The target was a putative metal-dependent protease of the PAD1/JAB1 superfamily from Acidilobus, possibly a single domain of the full protein.

Target sequence: MKACEPLRLSRSLLEALSREASASGHEVVGFLLGVGCRALVVFPMENVASSSVEFLANPLDVVAAHNLAEALGLELIALYHSHPFGPAAPSSKDVEGMKWWPMTWLIVSAQGARAWRLAEGKAVEVPIELVA

The starting binder was a miniprotein of 86 residues: DSDEEVIKIRIEFLASQFNLIKALYEKGKIKNKKAVKLFKPLLKRARRLYNAVESFSNKNEEAEELEEELEELIEFFETFIKKHEQ

Predicted structure:
């Protein structure tokens, strides 16, 4: 499975993700469902972690995301989460998580959103392309 | 910046997903059984959001509007599922 590069999404969808991230003092997490590398649907998930500096998605929400994607003829093309107190760059914990979820990761912070993929054990930034 | 704003955004995401599924169903692109399978997790999410809004200590006009929107969605999901699940 190849991570999306670039990650394509509308300005309105990116703005909605930024609003979700900025409103919470805890990390939010979810999937972006889409076709090819164009994100079309935001699937927010419950973060069951107890800390504002990490996330752990509810496994039932992960299953529900796969079911919705299948029914709509879409794919899970990116994982998004927020850093309420940090930069839009992956932590060491995020890099470990990317080994288990080897897709494009969209990280949203107060400074904006940046996308990343894993290459040879290191996070590499992926361009974000705004579409209509 | 509050739990209320996160909940409001999550309701917007839920409504968007509902409208997409409903449009596909109305155009015949998905049938009753598939629509039921897709609405069930949305119903569960709507109920969680309703409980979150209901637990607000104040009952201002905005919270009442959110509750009404969620009640309408929940009623639609429950009615549709009951009718078509058998």
């Amino acid at each position: 499975m190849k991570a999306c590069e670039p990650l394509r999404l509308s300005r309105s969808l990116l703005e909605a993700l930024s609003r979700e991230a900025s409103a919470s003092g805890h990390e939010v997490v979810g999937f972006l469902l889409g076709v090819g590398c164009r994100a079309l649907v935001v699937f927010p998930m419950e973060n069951v972690a107890s800390s504002s500096v990490e996330f752990l998605a509810n496994p039932l929400d992960v299953v529900a995301a796969h079911n919705l994607a299948e029914a709509l003829g879409l794919e899970l093309i990116a994982l998004y989460h927020s850093h309420p107190f940090g930069p839009a760059a992956p932590s060491s914990k995020d890099v470990e998580g990317m080994k288990w979820w080897p897709m494009t990761w969209l990280i949203v912070s107060a400074q904006g959103a940046r996308a990343w993929r894993l290459a040879e054990g290191k996070a590499v930034e992926v361009p974000i392309e705004l579409v209509a | 910046d509050s739990d209320e704003e996160v909940i409001k955004i999550r309701i917007e995401f839920l409504a968007s997903q509902f409208n997409l599924i409903k449009a596909l169903y109305e155009k015949g692109k998905i049938k009753n059984k598939k629509a039921v399978k897709l609405f069930k997790p949305l119903l569960k999410r709507a109920r969680r959001l309703y409980n979150a809004v209901e637990s607000f200590s104040n009952k201002n006009e905005e919270a009442e509007e959110l509750e009404e929107e969620l009640e309408e969605l929940i009623e639609f999901f429950e009615t549709f599922i009951k009718k078509h699940e058998q």

The site on the target ran from a helix bearing Ala16, Arg19, Glu20 and Ala23, across Val42, Phe43 and Pro44, to a helical stretch bearing Asp61, Ala64, Leu68, Ala71 and Leu72. The binder's first helix lay across these regions, while its second met the target around Phe43 and from Asp61 to Ala71.

All structures and binding outcomes described here were predicted by computation, and none came from an assay. In each trial, a script made changes to the incumbent, the best design up to that point, and the variant was compared with it. Changes always refer to binder residues.

## Trial 1: Position 13

Phe13Met greatly reduced predicted binding. In the starting design, this first-helix phenylalanine rested against the target's Ala16, Val42 and Pro44. With methionine, the binder could not be placed reliably, so there were no new contacts to inspect. Methionine is also hydrophobic, but it is narrower and more flexible, and it probably made a poor substitute for a broad, rigid ring.

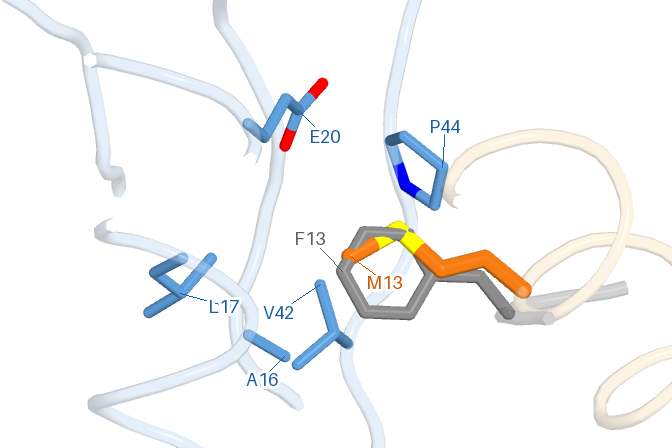
Phe13Met is shown near the target's Ala16, Glu20, Val42 and Pro44, with the old side chain gray, the new one orange and target residues blue. Here and below, any dashes link polar atoms that lie close in one sampled model; only those that persist from model to model count as bonds in the text.

## Trial 2: Positions 2, 9 and 10

With Ser2Pro + Ile9Thr + Arg10Val, the modelled interface deteriorated sharply, and no dependable binding position emerged. Ser2, in the opening loop, had only grazed the target's Ala23. On the first helix, Ile9 had lain against the target's Arg19 and Glu20, while Arg10 had formed a salt bridge with Glu20 and touched Pro44. Threonine offers less nonpolar surface and valine has no charge, so either could have contributed.

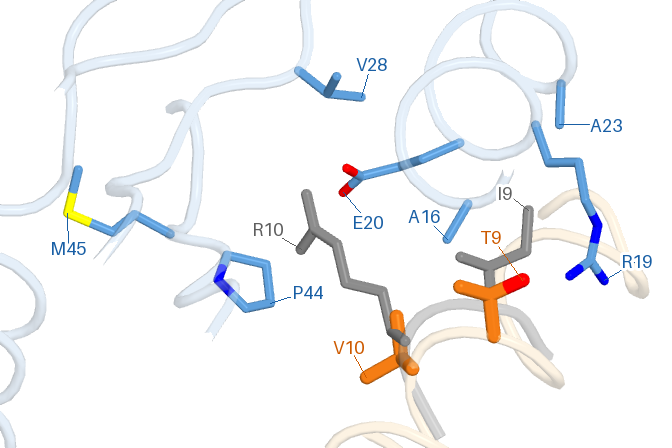
Ile9Thr and Arg10Val are overlaid on the incumbent's pose near the target's Arg19, Glu20 and Pro44.

## Trial 3: Position 10

Predicted affinity fell steeply with Arg10Val alone. The binder again lacked a credible placement, showing that this one change from the previous trial was enough to do the damage. Arginine's long, positive side chain suited the target's acidic Glu20, and short, neutral valine could not replace that pairing.

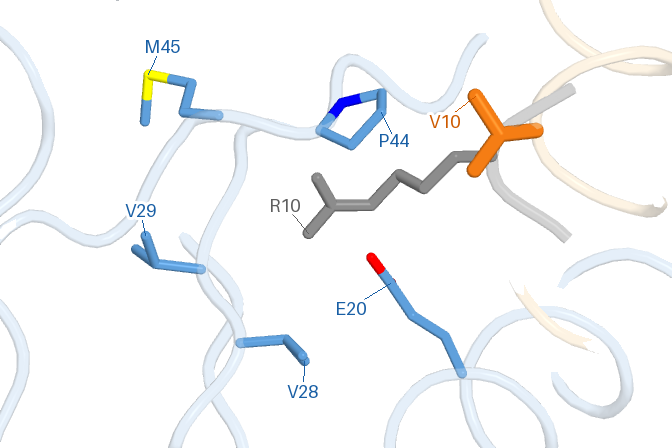
Arg10Val is overlaid on the incumbent's pose beside the target's Glu20, Val28 and Pro44.

## Trial 4: Position 53

Val53Ile improved the modelled interface, and the variant became the incumbent. Neither residue at this second-helix position made lasting contact with the target, so the contacts did not explain the gain. Isoleucine's extra carbon may have helped the binder's own packing.

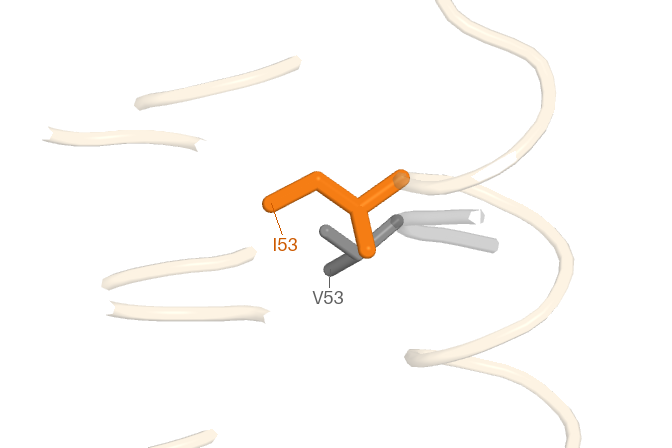
Val53Ile is shown with no target residue near enough to be drawn.

## Trial 5: Positions 2, 13 and 17

Ser2Asp + Phe13Glu + Gln17Leu reduced predicted binding. Glu13 lost the ring's contacts with the target's Ala16 and Val42 and brought a negative charge close to Glu20, whose salt bridge with the binder's Arg10 disappeared. One turn along the helix, Leu17 still met the target's Phe43 but gave up glutamine's contact with Leu68 and its hydrogen bond to the Val42 backbone. Asp2 made no stable contact.

The binder's Arg45 gained a salt bridge to the target's Asp61, evidently without making up the difference. Charge repulsion was a plausible cause of the decline, though it was not tested separately.

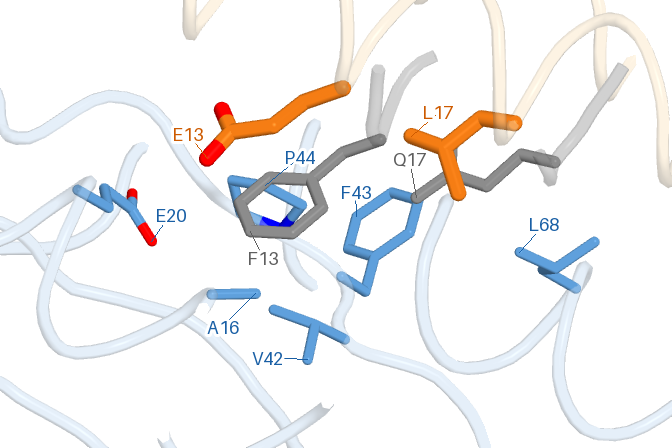
Phe13Glu and Gln17Leu are shown with the target's Glu20, Val42, Phe43, Pro44 and Leu68.

## Trial 6: Positions 6, 16 and 17

Predicted affinity rose substantially with Val6Gly + Ser16Asn + Gln17Met, and all three first-helix changes were carried forward. Met17 could not make glutamine's hydrogen bond, but it kept the contacts with both Phe43 and Leu68 on the target. A long, flexible, nonpolar side chain plausibly suited that pair, whereas branched leucine had reached only Phe43.

Gly6 merely brushed the target's Ala23, where valine had touched both Ala23 and Ser24. Asn16 came lightly against the target's Val41, where serine had made no regular contact. No single change could be credited, and the contacts alone did not account for so large a gain.

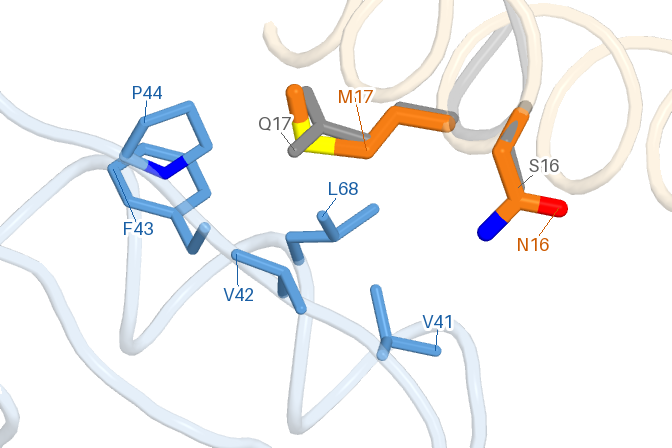
Gln17Met and Ser16Asn are shown beside the target's Val41, Val42, Phe43 and Leu68.

## Trial 7: Position 13 again

Phe13Met, applied to the new incumbent, reduced predicted binding. This time the complex held together, and methionine touched the same target residues as phenylalanine: Ala16, Glu20, Val42 and Pro44. Elsewhere, the binder's Glu5 lost contact with the target's Ala23. Having the same neighbours does not guarantee the same fit, and the flat ring probably covered this patch more fully.

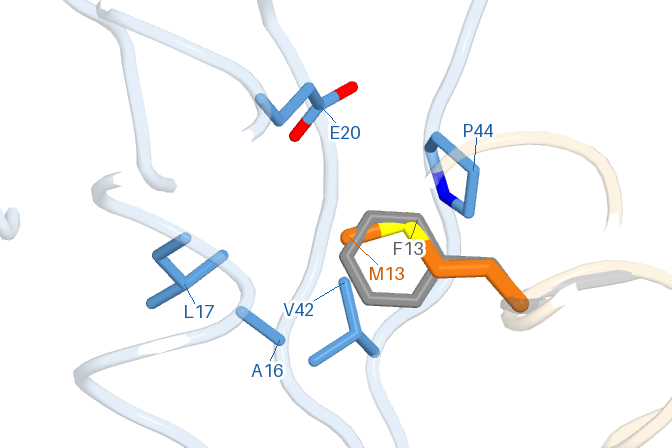
Phe13Met is shown among the target's Ala16, Leu17, Glu20, Val42 and Pro44.

## Trial 8: Positions 9, 10, 13 and 45

The modelled interface deteriorated severely with Ile9Thr + Arg10Val + Phe13Met + Arg45Met, leaving the binder's position uncertain. The first three changes altered residues that all met the target's Glu20. The fourth, on the second helix, removed an arginine that had hydrogen-bonded to the backbone of the target's Pro44. Since Arg10Val and Phe13Met had each been harmful alone, little could be concluded about the other two.

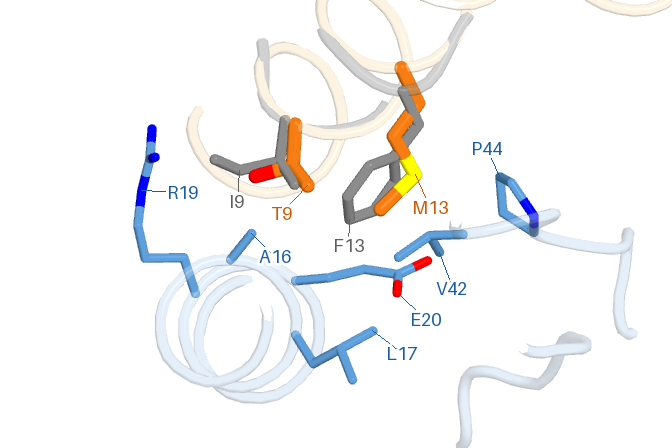
Phe13Met and Ile9Thr are overlaid on the incumbent's pose near the target's Ala16, Arg19, Glu20 and Pro44.

## Trial 9: Positions 13, 20 and 45

Phe13Trp + Leu20Ile + Arg45Lys left predicted binding essentially unchanged, and the incumbent stayed. Trp13 kept all of phenylalanine's contacts and also reached the target's Leu17. Ile20, like leucine before it, rested on the target's Leu72. Lys45 preserved the hydrogen bond to the target's Pro44, adding contact with Phe43 and a salt bridge to Asp61.

Other contacts shifted both ways: the binder's Asp3 gained a backbone hydrogen bond with the target's Ala23, while the binder's Glu12 lost its salt bridge to Arg19. A larger aromatic residue appeared acceptable at position 13, although gains and losses may have cancelled.

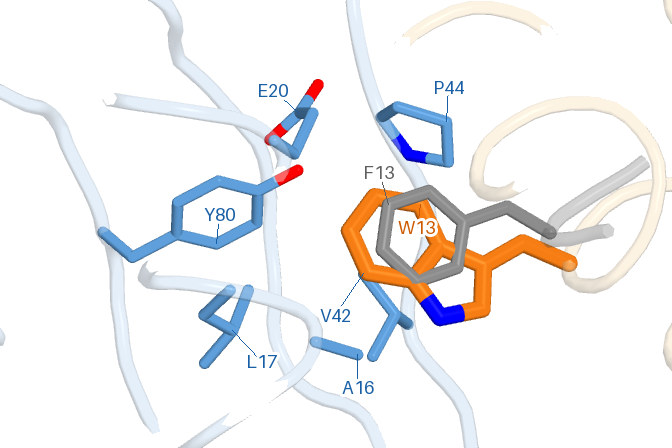
Phe13Trp is shown with the target's Ala16, Leu17, Glu20, Val42, Pro44 and Tyr80.

## Trial 10: Positions 10, 24 and 48

Arg10Tyr + Leu24Phe + Arg48Lys caused a large fall in predicted affinity, and no trustworthy complex was obtained. Leu24, on the first helix, had contacted the target's Ala71 and Leu72, and Arg48, on the second, had paired with the target's Glu46. Phenylalanine added bulk, while lysine at least retained the charge. Neutral tyrosine could not form Arg10's salt bridge to Glu20, making it the leading suspect in light of trial 3.

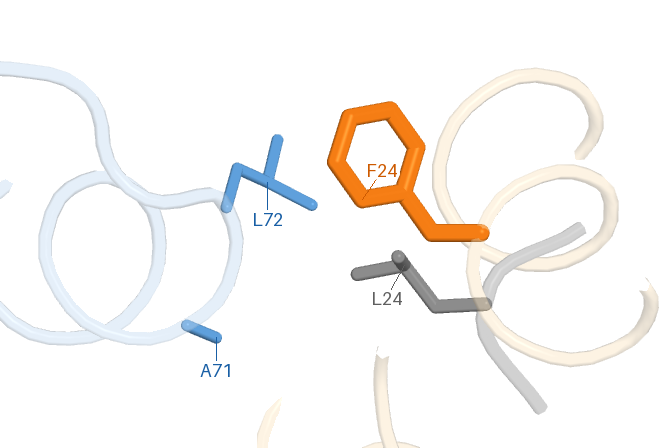
Leu24Phe is shown beside the target's Ala71 and Leu72.

## Trial 11: Positions 2, 24, 44 and 45

Predicted binding improved with Ser2Ala + Leu24Lys + Lys44Arg + Arg45Met, and this variant took over as the incumbent. On the second helix, Lys44 had made no persistent contact, but Arg44 lay against the target's Leu60 and formed a salt bridge with Asp61. The binder's Arg48 also gained a bridge to Asp61, and its Leu38 added contact with the target's Leu68.

The binder's Met45 traded a hydrogen bond for nonpolar contact with the target's Pro44. Lys24 still touched the target's Leu72 but no longer Ala71, and Ala2 only skimmed Ala23. Better charge pairing around Asp61 was an attractive explanation, but the gain belonged to the four changes as a set.

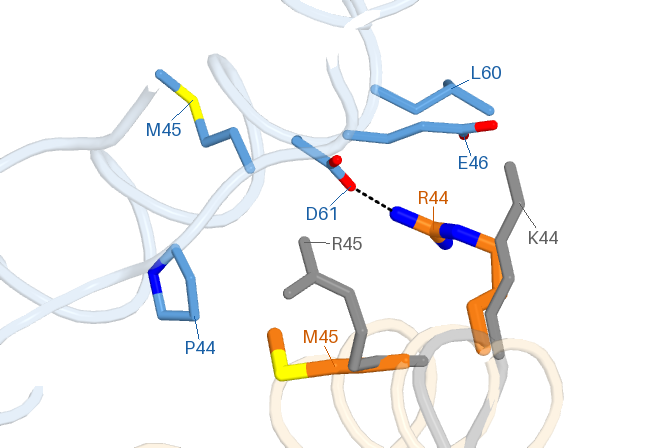
Arg45Met and Lys44Arg are shown with the target's Pro44, Glu46, Leu60 and Asp61.

## Trial 12: Positions 5, 9, 16 and 48

Glu5Met + Ile9Trp + Asn16Tyr + Arg48Tyr reduced predicted binding drastically, and the binder had no reliable placement. Glu5 had formed a salt bridge with the target's Arg19, and Arg48 had bridged to Glu46 and Asp61. Neither replacement was charged. Large rings also replaced Ile9, which had lain against the target's Arg19 and Glu20, and Asn16, which had grazed Leu40 and Val41. Lost charge pairs, crowding or both could have been responsible.

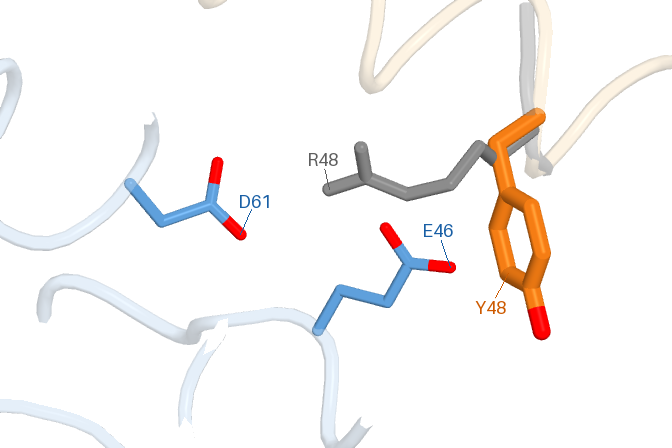
Arg48Tyr is overlaid on the incumbent's pose near the target's Glu46 and Asp61.

## Trial 13: Positions 10, 13, 37 and 38

With Arg10Gly + Phe13Arg + Lys37Tyr + Leu38Ile, predicted affinity dropped sharply, and the model found no convincing arrangement. Glycine removed the side chain that had paired with the target's Glu20, and arginine put a charge where the ring had covered a largely nonpolar patch. On the second helix, Lys37 had only brushed the target's Asn67, whereas Leu38 had contacted Asn67, Leu68 and Ala71. Earlier single changes pointed to positions 10 and 13 as the likeliest causes.

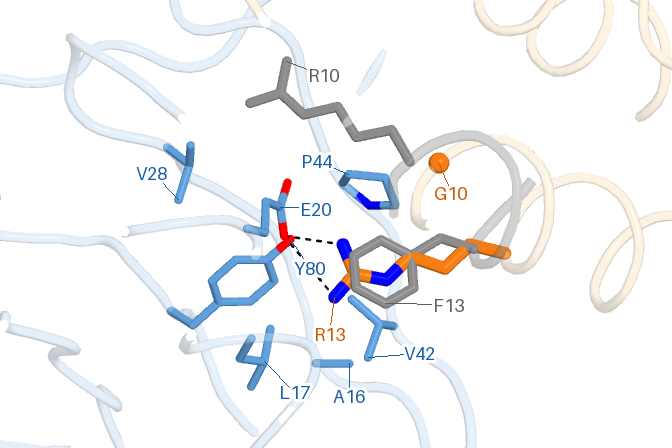
Phe13Arg and Arg10Gly are shown with the target's Ala16, Glu20, Val42 and Pro44.

## Trial 14: Positions 5, 12, 44 and 48

The modelled interface deteriorated greatly with Glu5Met + Glu12Lys + Arg44Glu + Arg48Asn. Met5 made only glancing contact with the target's Arg19, where glutamate had formed a salt bridge, and Lys12 lost the faint contact that Glu12 had made there. Glu44 and Asn48 no longer engaged the target, so the bridges to Asp61 and Glu46 were gone. All four changes made the binder's charges less complementary to the target's, which probably explained the result.

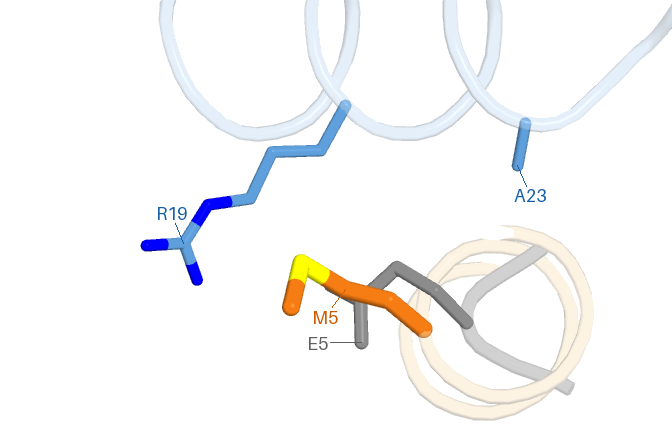
Glu5Met is shown beside the target's Arg19 and Ala23.

## Trial 15: Positions 2, 9 and 24

Ala2Leu + Ile9Leu + Lys24Leu lowered predicted affinity. Yet each leucine gained contact with the target: Leu2 settled against Ala23, Leu9 added Ala16 to Arg19 and Glu20, and Leu24 recovered Ala71. Elsewhere, the binder's Glu5 lost the target's Ala23, and its Leu38 lost Leu68. These shifts did not clearly explain the decline, but they showed that added hydrophobic contact need not improve a design.

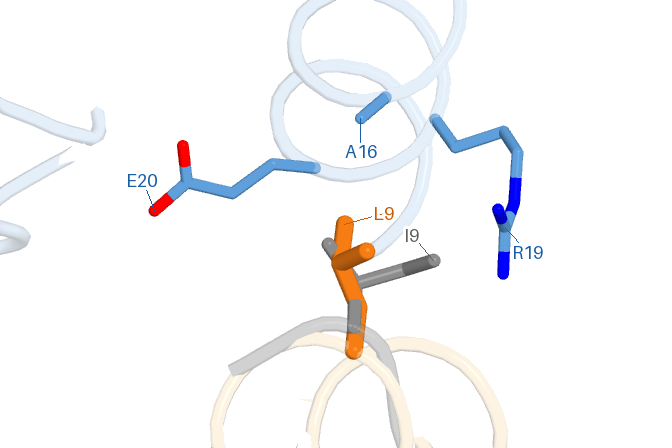
Ile9Leu is shown against the target's Ala16, Arg19 and Glu20.

## Trial 16: Position 24

Predicted binding stayed about level with Lys24Arg, and the change was not kept. Arginine preserved the contact with the target's Leu72 and added a hydrogen bond to the backbone of Ala71. Such a bond at the edge of an interface competes with water, which may be why it brought no clear benefit.

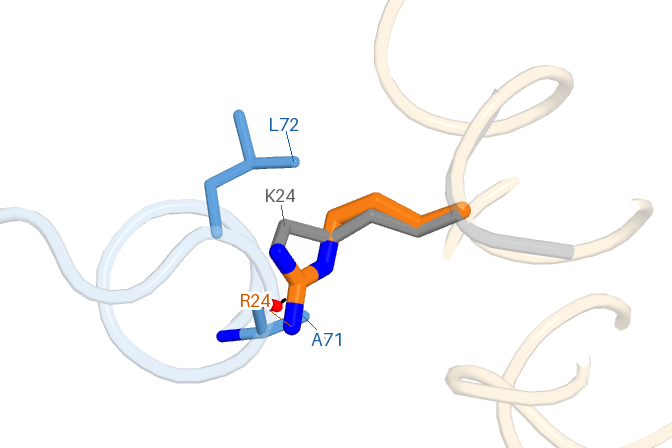
Lys24Arg is shown next to the target's Ala71 and Leu72.

## Trial 17: Positions 1, 9, 13 and 48

Asp1Glu + Ile9Leu + Phe13Leu + Arg48Lys reduced predicted binding. Leu13 retained the target's Val42 and Pro44 but lost Ala16 and Glu20. Lys48 kept the salt bridge to the target's Glu46 but not the one to Asp61. Leu9 again reached the target's Ala16, while Glu1, at the chain's tip, lost aspartate's light contacts with Ala23 and His26. Each swap was chemically conservative, but the smaller reach at positions 13 and 48 probably mattered.

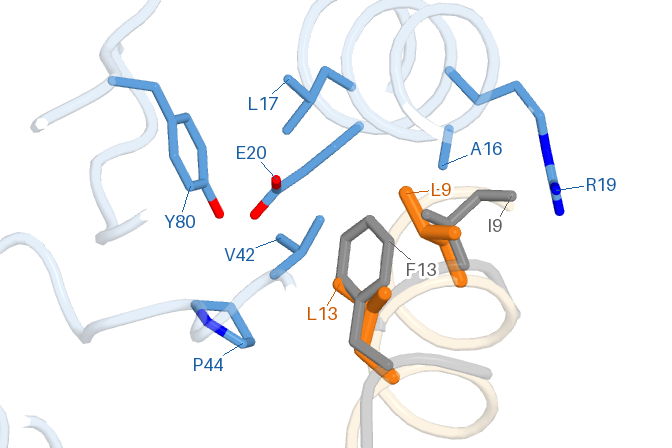
Phe13Leu and Ile9Leu are shown with the target's Ala16, Arg19, Glu20, Val42 and Pro44.

## What the target favored

The best design overall came from trial 11 and carried Ser2Ala + Val6Gly + Ser16Asn + Gln17Met + Leu24Lys + Lys44Arg + Arg45Met + Val53Ile. Its interface was modelled with confidence, and its predicted binding was greatly improved over the start.

Final sequence: DADEEGIKIRIEFLANMFNLIKAKYEKGKIKNKKAVKLFKPLLRMARRLYNAIESFSNKNEEAEELEEELEELIEFFETFIKKHEQ

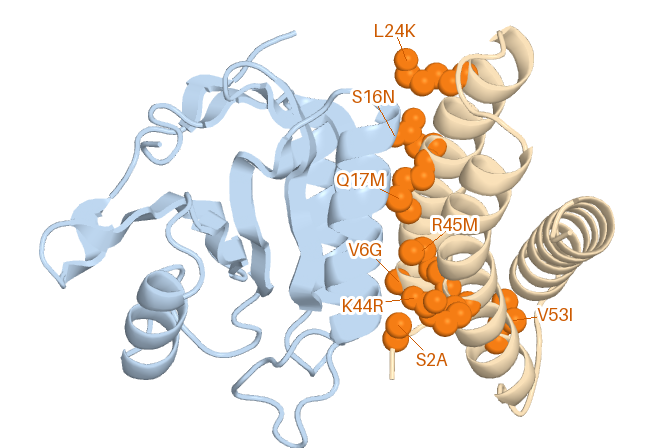
The final complex is shown with the target pale blue, the binder pale orange and the side chains that differ from the start as orange spheres.

The predictions favored a nonpolar centre flanked by matched charges. The firmest evidence was for binder Arg10, paired with the target's Glu20, and for an aromatic ring at position 13, over the target's Ala16, Val42 and Pro44. Phenylalanine served there, and tryptophan seemed tolerated. Binder Met17, Leu20, Ile21 and Leu38 covered the hydrophobic surface formed by the target's Phe43, Leu68, Ala71 and Leu72, while Ile9 lay along the target's Arg19 and Glu20.

At the flanks, the predictions favored an acidic binder residue at position 5, facing the target's Arg19, and arginines at 44 and 48, facing Asp61 and Glu46, though this evidence came from combined changes. Position 24 accepted either lysine or arginine. The predictions argued against replacing Arg10 with a neutral residue, putting a non-aromatic side chain at position 13, stripping or reversing the flanking charges, and adding hydrophobic bulk merely to make more contact.